Mutating a minibinder against a PrcB C-terminal domain

An exposed beta strand poses two chemical problems at once. Its backbone has polar groups that need hydrogen bond partners if water is displaced, while its nonpolar side chains need a cover of matching shape. The site considered here, on a PrcB C-terminal domain-containing protein from Polaribacter, presented such a strand, bearing phenylalanine and methionine and flanked by largely polar loops. All structures and outcomes below were computed, and experiments might show different effects on binding.

Target sequence: MKTIIIFIFSIALLGCPKNVEGSFTNISKGNLFGNGSEGFIKENIVISSKSEWLLFLTKVDATNKVSKKFKKSINFSKETIVVAVDKVRNTGGFSIEIIEVLIEKNRLLIKVKSTAPKTFDMVTMAVMQPYHIIKIKNTNKKIKFLEQ

Starting 90-residue minibinder: NLNFFPKDGEKERIAFAGIDGKELYAFELNEKQARLLNLVKELAIEKGLSEEKIEKILVKAGERFSKGEVEKDNKEEAEKVLKEIEKELQ

Here is the predicted structure of the unmutated complex.
Amino acid sequence: MKTIIIFIFSIALLGCPKNVEGSFTNISKGNLFGNGSEGFIKENIVISSKSEWLLFLTKVDATNKVSKKFKKSINFSKETIVVAVDKVRNTGGFSIEIIEVLIEKNRLLIKVKSTAPKTFDMVTMAVMQPYHIIKIKNTNKKIKFLEQ
Amino acid sequence: NLNFFPKDGEKERIAFAGIDGKELYAFELNEKQARLLNLVKELAIEKGLSEEKIEKILVKAGERFSKGEVEKDNKEEAEKVLKEIEKELQ
Repeated sequence: MKTIIIFIFSIALLGCPKNVEGSFTNISKGNLFGNGSEGFIKENIVISSKSEWLLFLTKVDATNKVSKKFKKSINFSKETIVVAVDKVRNTGGFSIEIIEVLIEKNRLLIKVKSTAPKTFDMVTMAVMQPYHIIKIKNTNKKIKFLEQ
Repeated sequence: NLNFFPKDGEKERIAFAGIDGKELYAFELNEKQARLLNLVKELAIEKGLSEEKIEKILVKAGERFSKGEVEKDNKEEAEKVLKEIEKELQ
């Protein structure tokens, strides 16, 4: 009886999905217009304090007044901001999106998807830099980004 | 399926990516001209034309629309323009 129960429990642990889908809230998704004068490269940013958030807002607002779109209050005692920034693009039609947050045993995996215009898509000839800003619950796990 | 519309009443530089993104074909188009060009694209794709033929059609349509006044930006006009350009390419 005990041996069968332990074996079934062990099989269940080995056969169960180790990943749990986490929730996240969209704050803003869009483009920075211009030639990348804010100084962002293609990067992912984790913001875990009000001081980091205020520095980010100052940087992102240097050329664009993007922070007016961020009308949500952030409680950093419970919440963390995640930003995905694409490279500077010479046309419209590109986007970057955080599409999934997975809770793993030892890490939080954040999947980031970049999308390019399809053949024959019509785009404006304007320099811009796609971004996506979300918030998640605070975590003690290491955050890992997966680019798609 | 438009990624962008020009500003109201004014022309903007609008481009489409050619096959494999190797070329950008750019035109000075207003809102009606851009919408009609996009409709021609959609119809050519729905018709199952080859990408090579679609590219040639869109270049010719873009050149035509950038030079002329577009009064109708509906599917019927797009079908008419597509037929005319296909005939020209034969």

The binder's first strand paired with the target through backbone hydrogen bonds, joining binder Arg13, Ala15 and Ala17 to target Met125, Val123 and Phe120, respectively. Its two helices added side chains around target Phe120 and Met122. Each candidate was made from the working design, the best one so far, and compared with it. Every mutation was in the binder, and residues numbered 90 or higher below belong to the target.

The first candidate was D20E + L58A. Loop residue Asp20 grazed target Thr119, and Leu58, in the second helix, lay against Phe120. The pair was predicted to weaken binding and was dropped. No reliable pose emerged. Alanine may have left a gap beside the aromatic ring, although the longer acid could also have contributed.

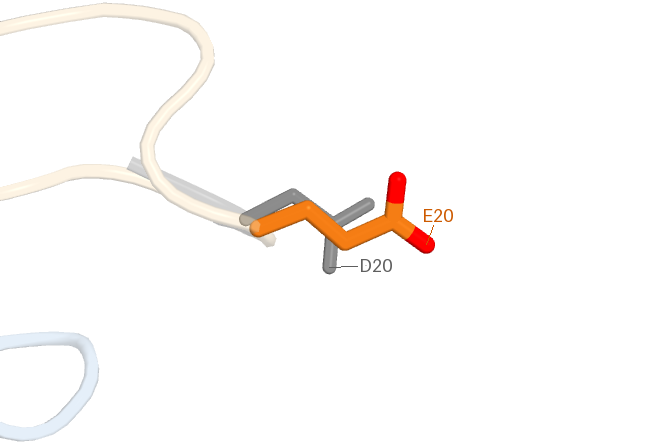
D20E, with no target residue near enough to draw; close-ups show old side chains in gray, new ones in orange and target residues in blue. Throughout, dashed lines are the polar contacts of just the one model drawn; the text goes by what most predictions agree on, which may be fewer bonds.

In L29K + I54H, Leu29 of the second strand had no consistent target contact, whereas Ile54 of the second helix touched Phe120. Predicted binding was greatly reduced, and the candidate was discarded. Its placement was uncertain, but exchanging hydrophobic residues for polar ones could have disturbed both the fold and the covering of Phe120.

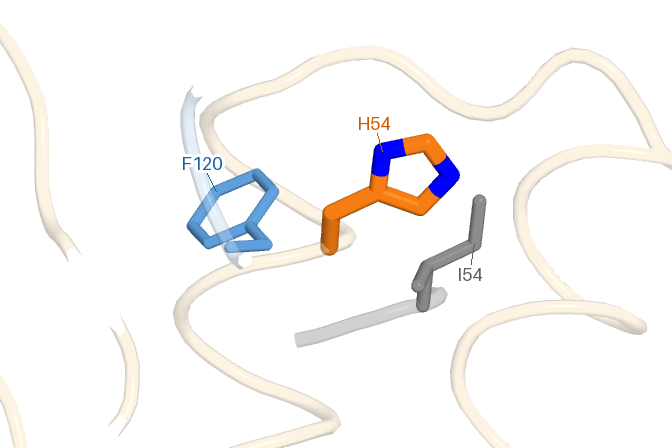
I54H beside target Phe120.

L24M altered a second-strand leucine that rested on target Met125. Predicted binding was essentially unchanged, so leucine stayed. The methionine only brushed Thr91, and binder Ile19 lost contact with Phe120, suggesting that neither original contact was indispensable.

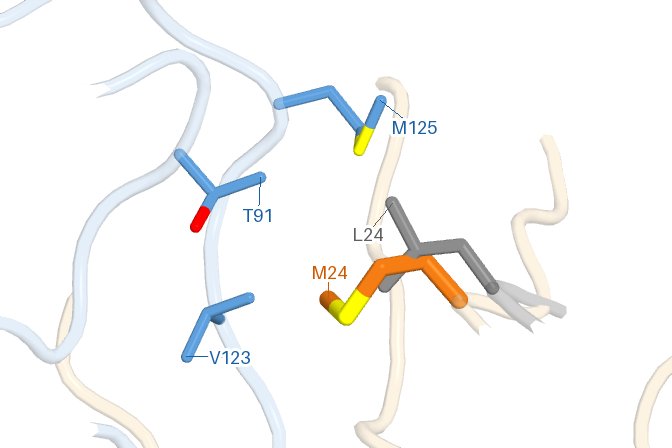
L24M with target Thr91, Val123 and Met125.

R13K + N38W changed Arg13, which lay against Met125 and bonded to its backbone, and Asn38, which skimmed Met122 from the first helix. The modelled interface was about as good as before, and neither mutation was kept. Lys13 preserved the arginine's contacts. Trp38 settled on Met122 and binder Ala17 gained a backbone bond to Asp121, but binder Leu2 left Met122, perhaps offsetting the gains.

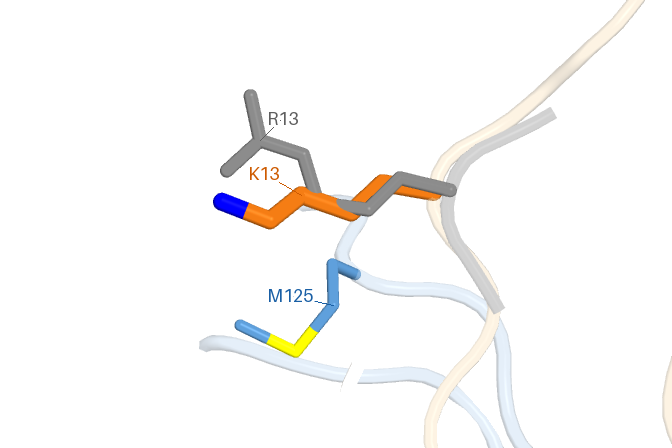
R13K beside target Met125.

N3D + F16Q involved loop residue Asn3, which touched target Gly93, and first-strand Phe16, which contacted Phe120 and Met122. This was a comparable predicted binder and was not adopted. Asp3 lightly touched Thr124. Gln16 still met Phe120 and hydrogen-bonded to the backbone of Phe120 and Asp121, while binder Ala17 drew against both. These interactions may have compensated for the missing ring.

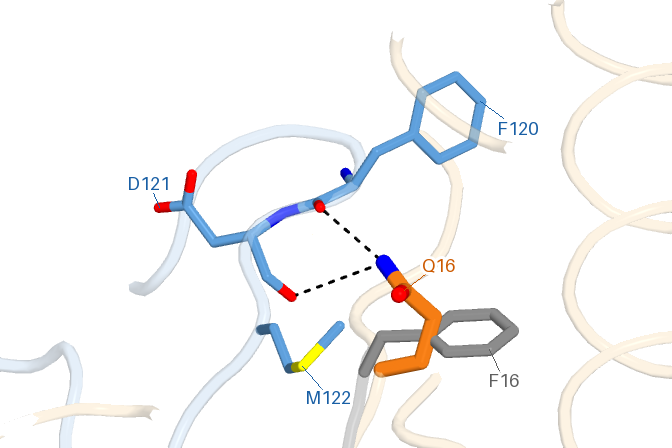
F16Q with target Phe120, Asp121 and Met122.

A15F enlarged an alanine that bonded to the backbone of Val123 and touched Met125. The mutation was predicted to impair binding and was rejected. The complex could not be modelled with confidence, but a bulky ring in the middle of the pairing strand plausibly held the two backbones apart.

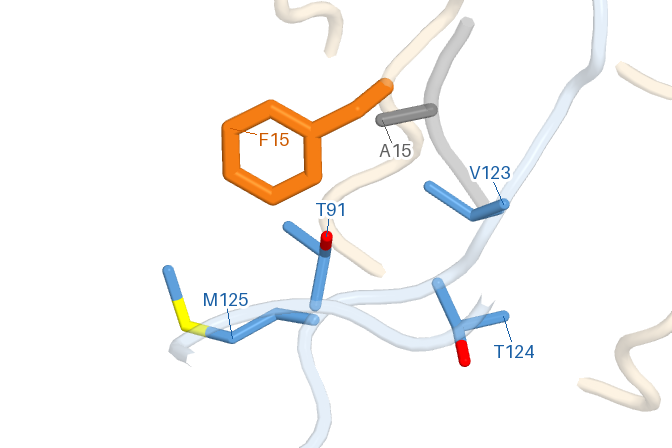
A15F among target Thr91, Val123, Thr124 and Met125.

I14F + K41R replaced first-strand Ile14, which contacted Thr124, and first-helix Lys41, which lay along Phe120. The modelled interface deteriorated, and the working design stood. Both replacements were larger and might have crowded the site, but without a dependable pose neither could be singled out.

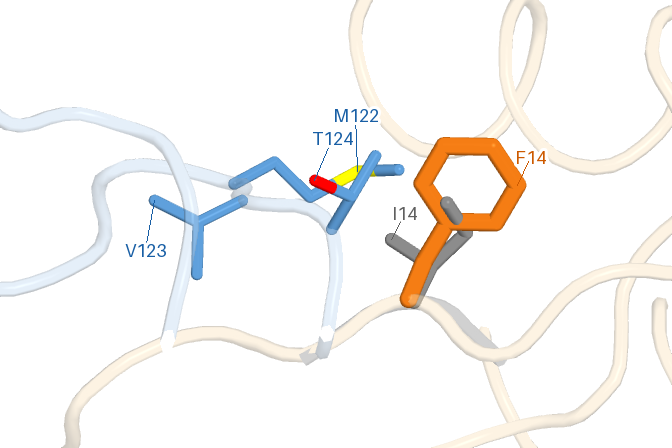
I14F with target Met122, Val123 and Thr124.

In I14M + I19M, the original isoleucines touched Thr124 and, from a loop, Phe120. Predicted binding hardly moved, and both isoleucines were retained. Met14 spread over Met122, Val123 and Thr124, while Met19 made only glancing contact with Thr119 and Phe120. A flexible chain thus seemed to fit at position 14, though its wider reach brought no net benefit in this pair.

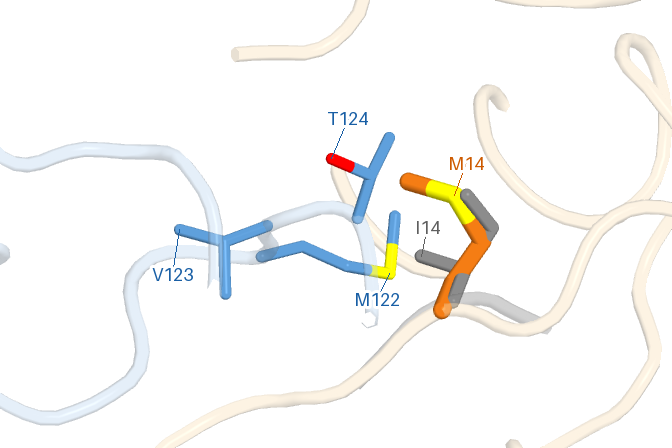
I14M alongside target Met122, Val123 and Thr124.

L2Y + K41F put aromatic rings in place of Leu2, a loop residue on Met122, and Lys41, on Phe120. The result was a poorer predicted binder, which was set aside. No trustworthy pose was obtained. Either rigid ring may have fitted less well than the aliphatic chain it replaced.

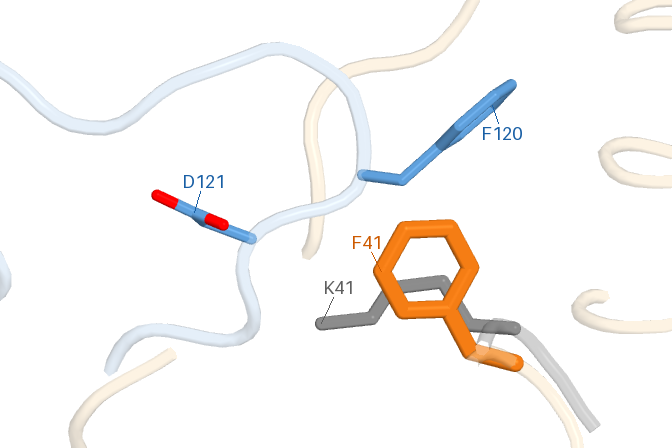
K41F near target Phe120 and Asp121.

E12V + E51Y replaced two glutamates: Glu12, in the first strand, had no steady target contact, and Glu51, in the second helix, touched Phe120. The pair was predicted to strengthen binding greatly and became the working design. Tyr51 lay against Thr119 and Phe120, Val12 grazed Thr124, and binder Ala17 gained contact with Pro117 and a backbone bond to Asp121. Tyrosine probably covered Phe120 better than a carboxylate could, and valine favors strand structure, but their contributions were not separated.

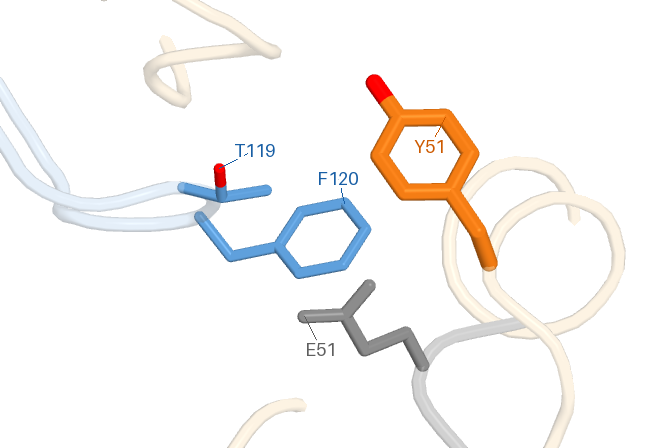
E51Y with target Thr119 and Phe120.

L37Y + K41N changed first-helix residues that contacted Met122 and Phe120, respectively. Predicted binding fell sharply, so the pair was abandoned. The pose was unreliable. Tyrosine may have been too large beside Met122, and asparagine lacked the long hydrocarbon stem that lysine offered Phe120.

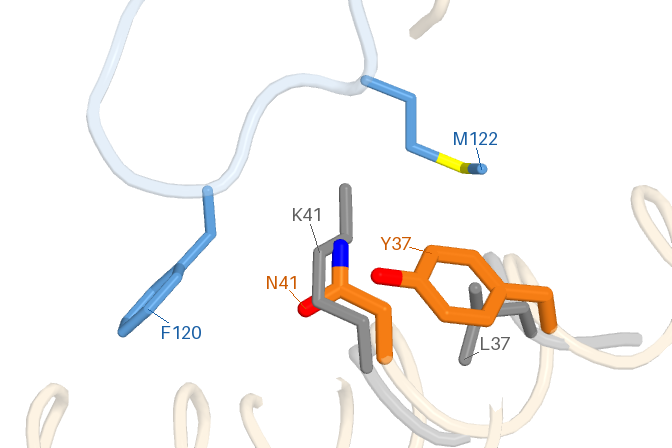
L37Y + K41N with target Phe120 and Met122, the variant laid onto the earlier design's pose.

A17R lengthened a first-strand alanine that touched Pro117 and Asp121 and bonded to the backbone of Phe120 and Asp121. The modelled interface improved, and the mutation joined the working design. Arg17 kept the backbone bond to Phe120, hydrogen-bonded to Asn90 and Thr91, and leaned on Thr91 and Phe94. Its length and polar tip apparently suited a loop that alanine could not reach.

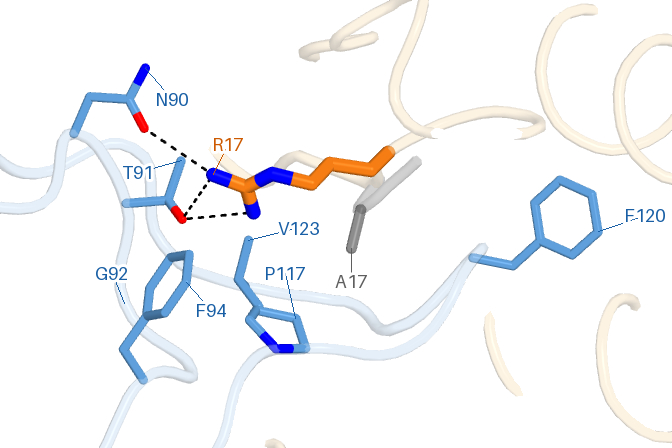
A17R amid target Asn90, Thr91, Gly92, Phe94, Pro117, Phe120 and Val123.

L37E put an acid in place of the first-helix leucine on Met122. It was predicted to weaken binding severely and was not kept. Glu37 still touched Met122, but binder Arg17 lost its hold on Asn90 and Thr91. The likely cost was stripping water from a charged group against a nonpolar side chain.

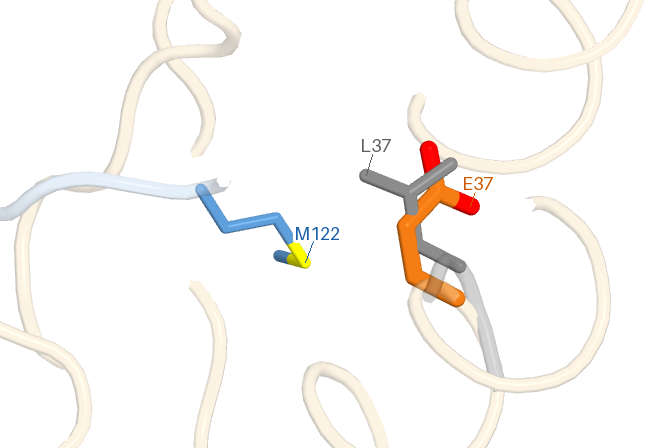
L37E beside target Met122.

In A15E + L24T, Ala15 paired with Val123 and touched Met125, while Leu24 now contacted both Thr91 and Met125. This much poorer predicted binder was discarded. Glu15 retained the alanine's contacts, but Thr24 had no consistent partner and binder Arg17 lost its bonds to the loop. Crowding or buried charge at position 15, or the shorter side chain at 24, could have been responsible.

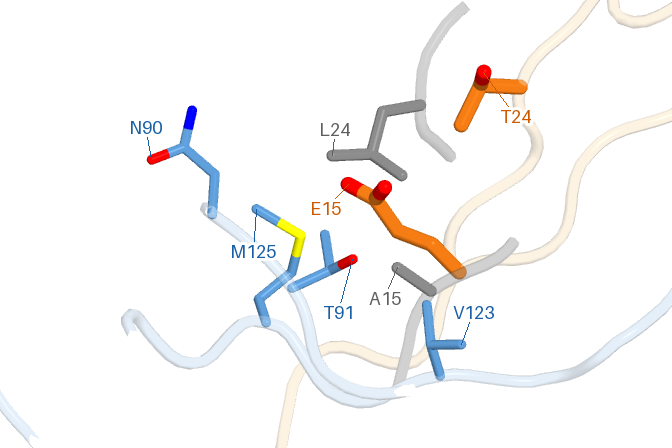
A15E + L24T with target Asn90, Thr91, Val123 and Met125.

I45L exchanged a first-helix residue that made no regular contact with the target. Predicted binding was effectively unchanged, and isoleucine remained. Leucine likewise stayed clear, although binder Lys41 gained contact with Met122. The two hydrophobic isomers appeared interchangeable here.

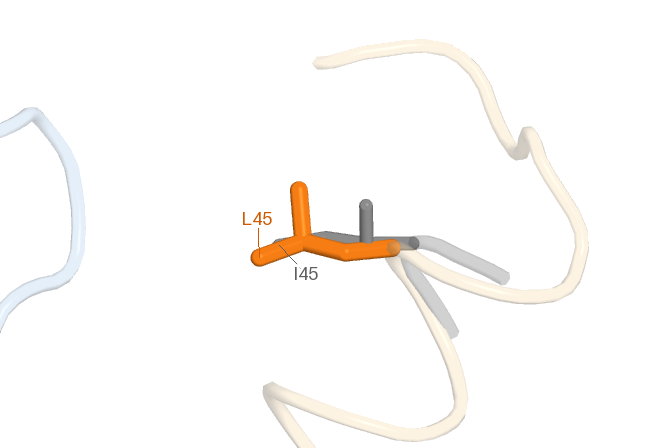
I45L, with no target residue close enough to be drawn.

R13P + I19L altered Arg13, the backbone partner and neighbor of Met125, and Ile19, by now only brushing Thr119 and Phe120. The combination was predicted to impair binding and was dropped. Pro13 kept the contacts with Met125 and Leu19 grazed Thr119, but binder Arg17 no longer lay against Thr91 and Phe94, nor Tyr51 against Thr119. Proline, with its constrained backbone and missing amide hydrogen, may have distorted the strand.

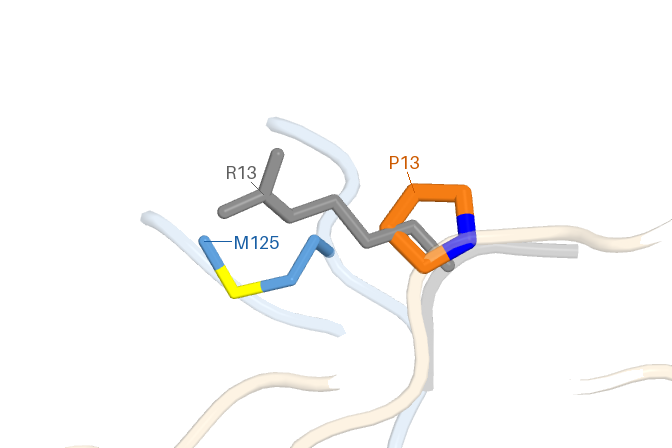
R13P beside target Met125.

I54K + E55I changed adjacent second-helix residues, both touching Phe120. The modelled interface deteriorated markedly, leaving the working design in place. Both new residues still reached Phe120, while binder Arg17 shifted from Asn90 and Thr91 toward Pro117. Together with the histidine candidate, this suggested that position 54 needed a nonpolar residue, although neither substitution was tested alone.

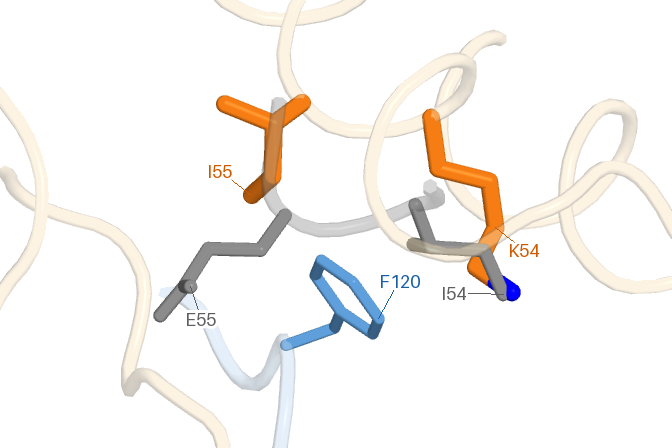
I54K + E55I around target Phe120.

I19M + L58V involved Ile19, in light contact with Thr119 and Phe120, and Leu58, which lay against Phe120. Predicted binding was strongly reduced, and neither mutation was carried forward. Met19 settled on Phe120, but Val58 left it and only skimmed Met122, and binder Arg17 again lost its loop bonds. Because I19M had been tolerated in an earlier pair, shortening Leu58 was the likelier cause.

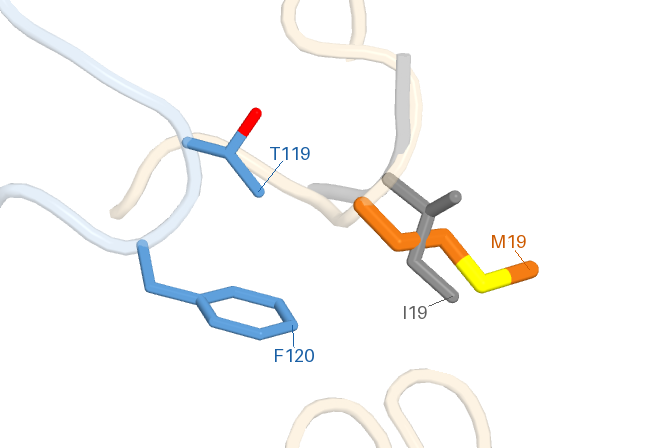
I19M with target Thr119 and Phe120, the old binder laid onto the new pose.

L24I + F27G changed two second-strand residues: Leu24 contacted Thr91 and Met125, and Phe27 had no stable target contact. The candidate was a better predicted binder and became the working design. Ile24 now touched Phe120, while Gly27 stayed off the target. Binder Phe4 gained contact with Met122, Val12 settled on Thr124, and Arg13 added a hydrogen bond to the Met125 backbone. Arg17 lost its bonds to Asn90 and Thr91, so these were apparently dispensable. The binder may have reseated itself, but the contacts did not reveal which mutation was responsible.

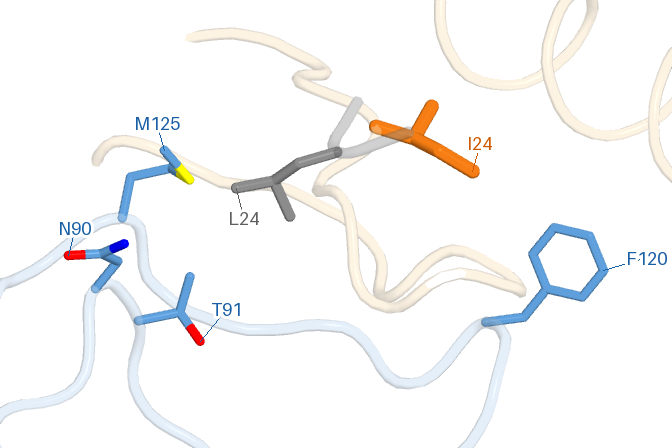
L24I with target Asn90, Thr91, Phe120 and Met125.

That design was the best overall. Carrying E12V + A17R + L24I + F27G + E51Y, it had a confidently modelled interface and was a far better predicted binder than the start.

Final sequence: NLNFFPKDGEKVRIAFRGIDGKEIYAGELNEKQARLLNLVKELAIEKGLSYEKIEKILVKAGERFSKGEVEKDNKEEAEKVLKEIEKELQ

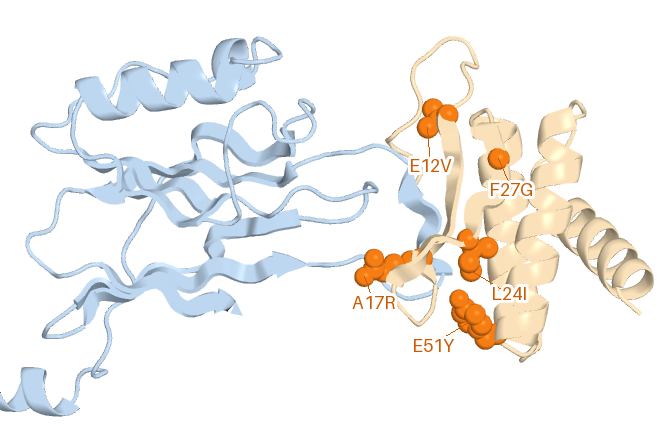
The whole final complex, with the target pale blue, the binder pale orange and side chains that differ from the start as orange spheres.

For this target, the predictions favored backbone pairing through binder positions 13, 15 and 17, supported by nonpolar packing. Position 15 did best with alanine, while 13 accepted arginine or lysine. Position 17 favored the long arginine, which ended against target Pro117, Lys118 and Thr119. Target Phe120 was best enclosed by Tyr51, Ile54, Leu58 and the stem of Lys41, with Phe16 and Ile24 alongside, and target Met122 favored the uncharged Leu37. Val12 and Gly27 belonged to favorable pairs, although their individual value remained unknown.

The predictions argued most directly against bulk at position 15 and an acid at 37. With less certainty, since the mutations came in pairs, they also discouraged proline at 13, replacement of Lys41, polar residues at 54 and shorter side chains at 58.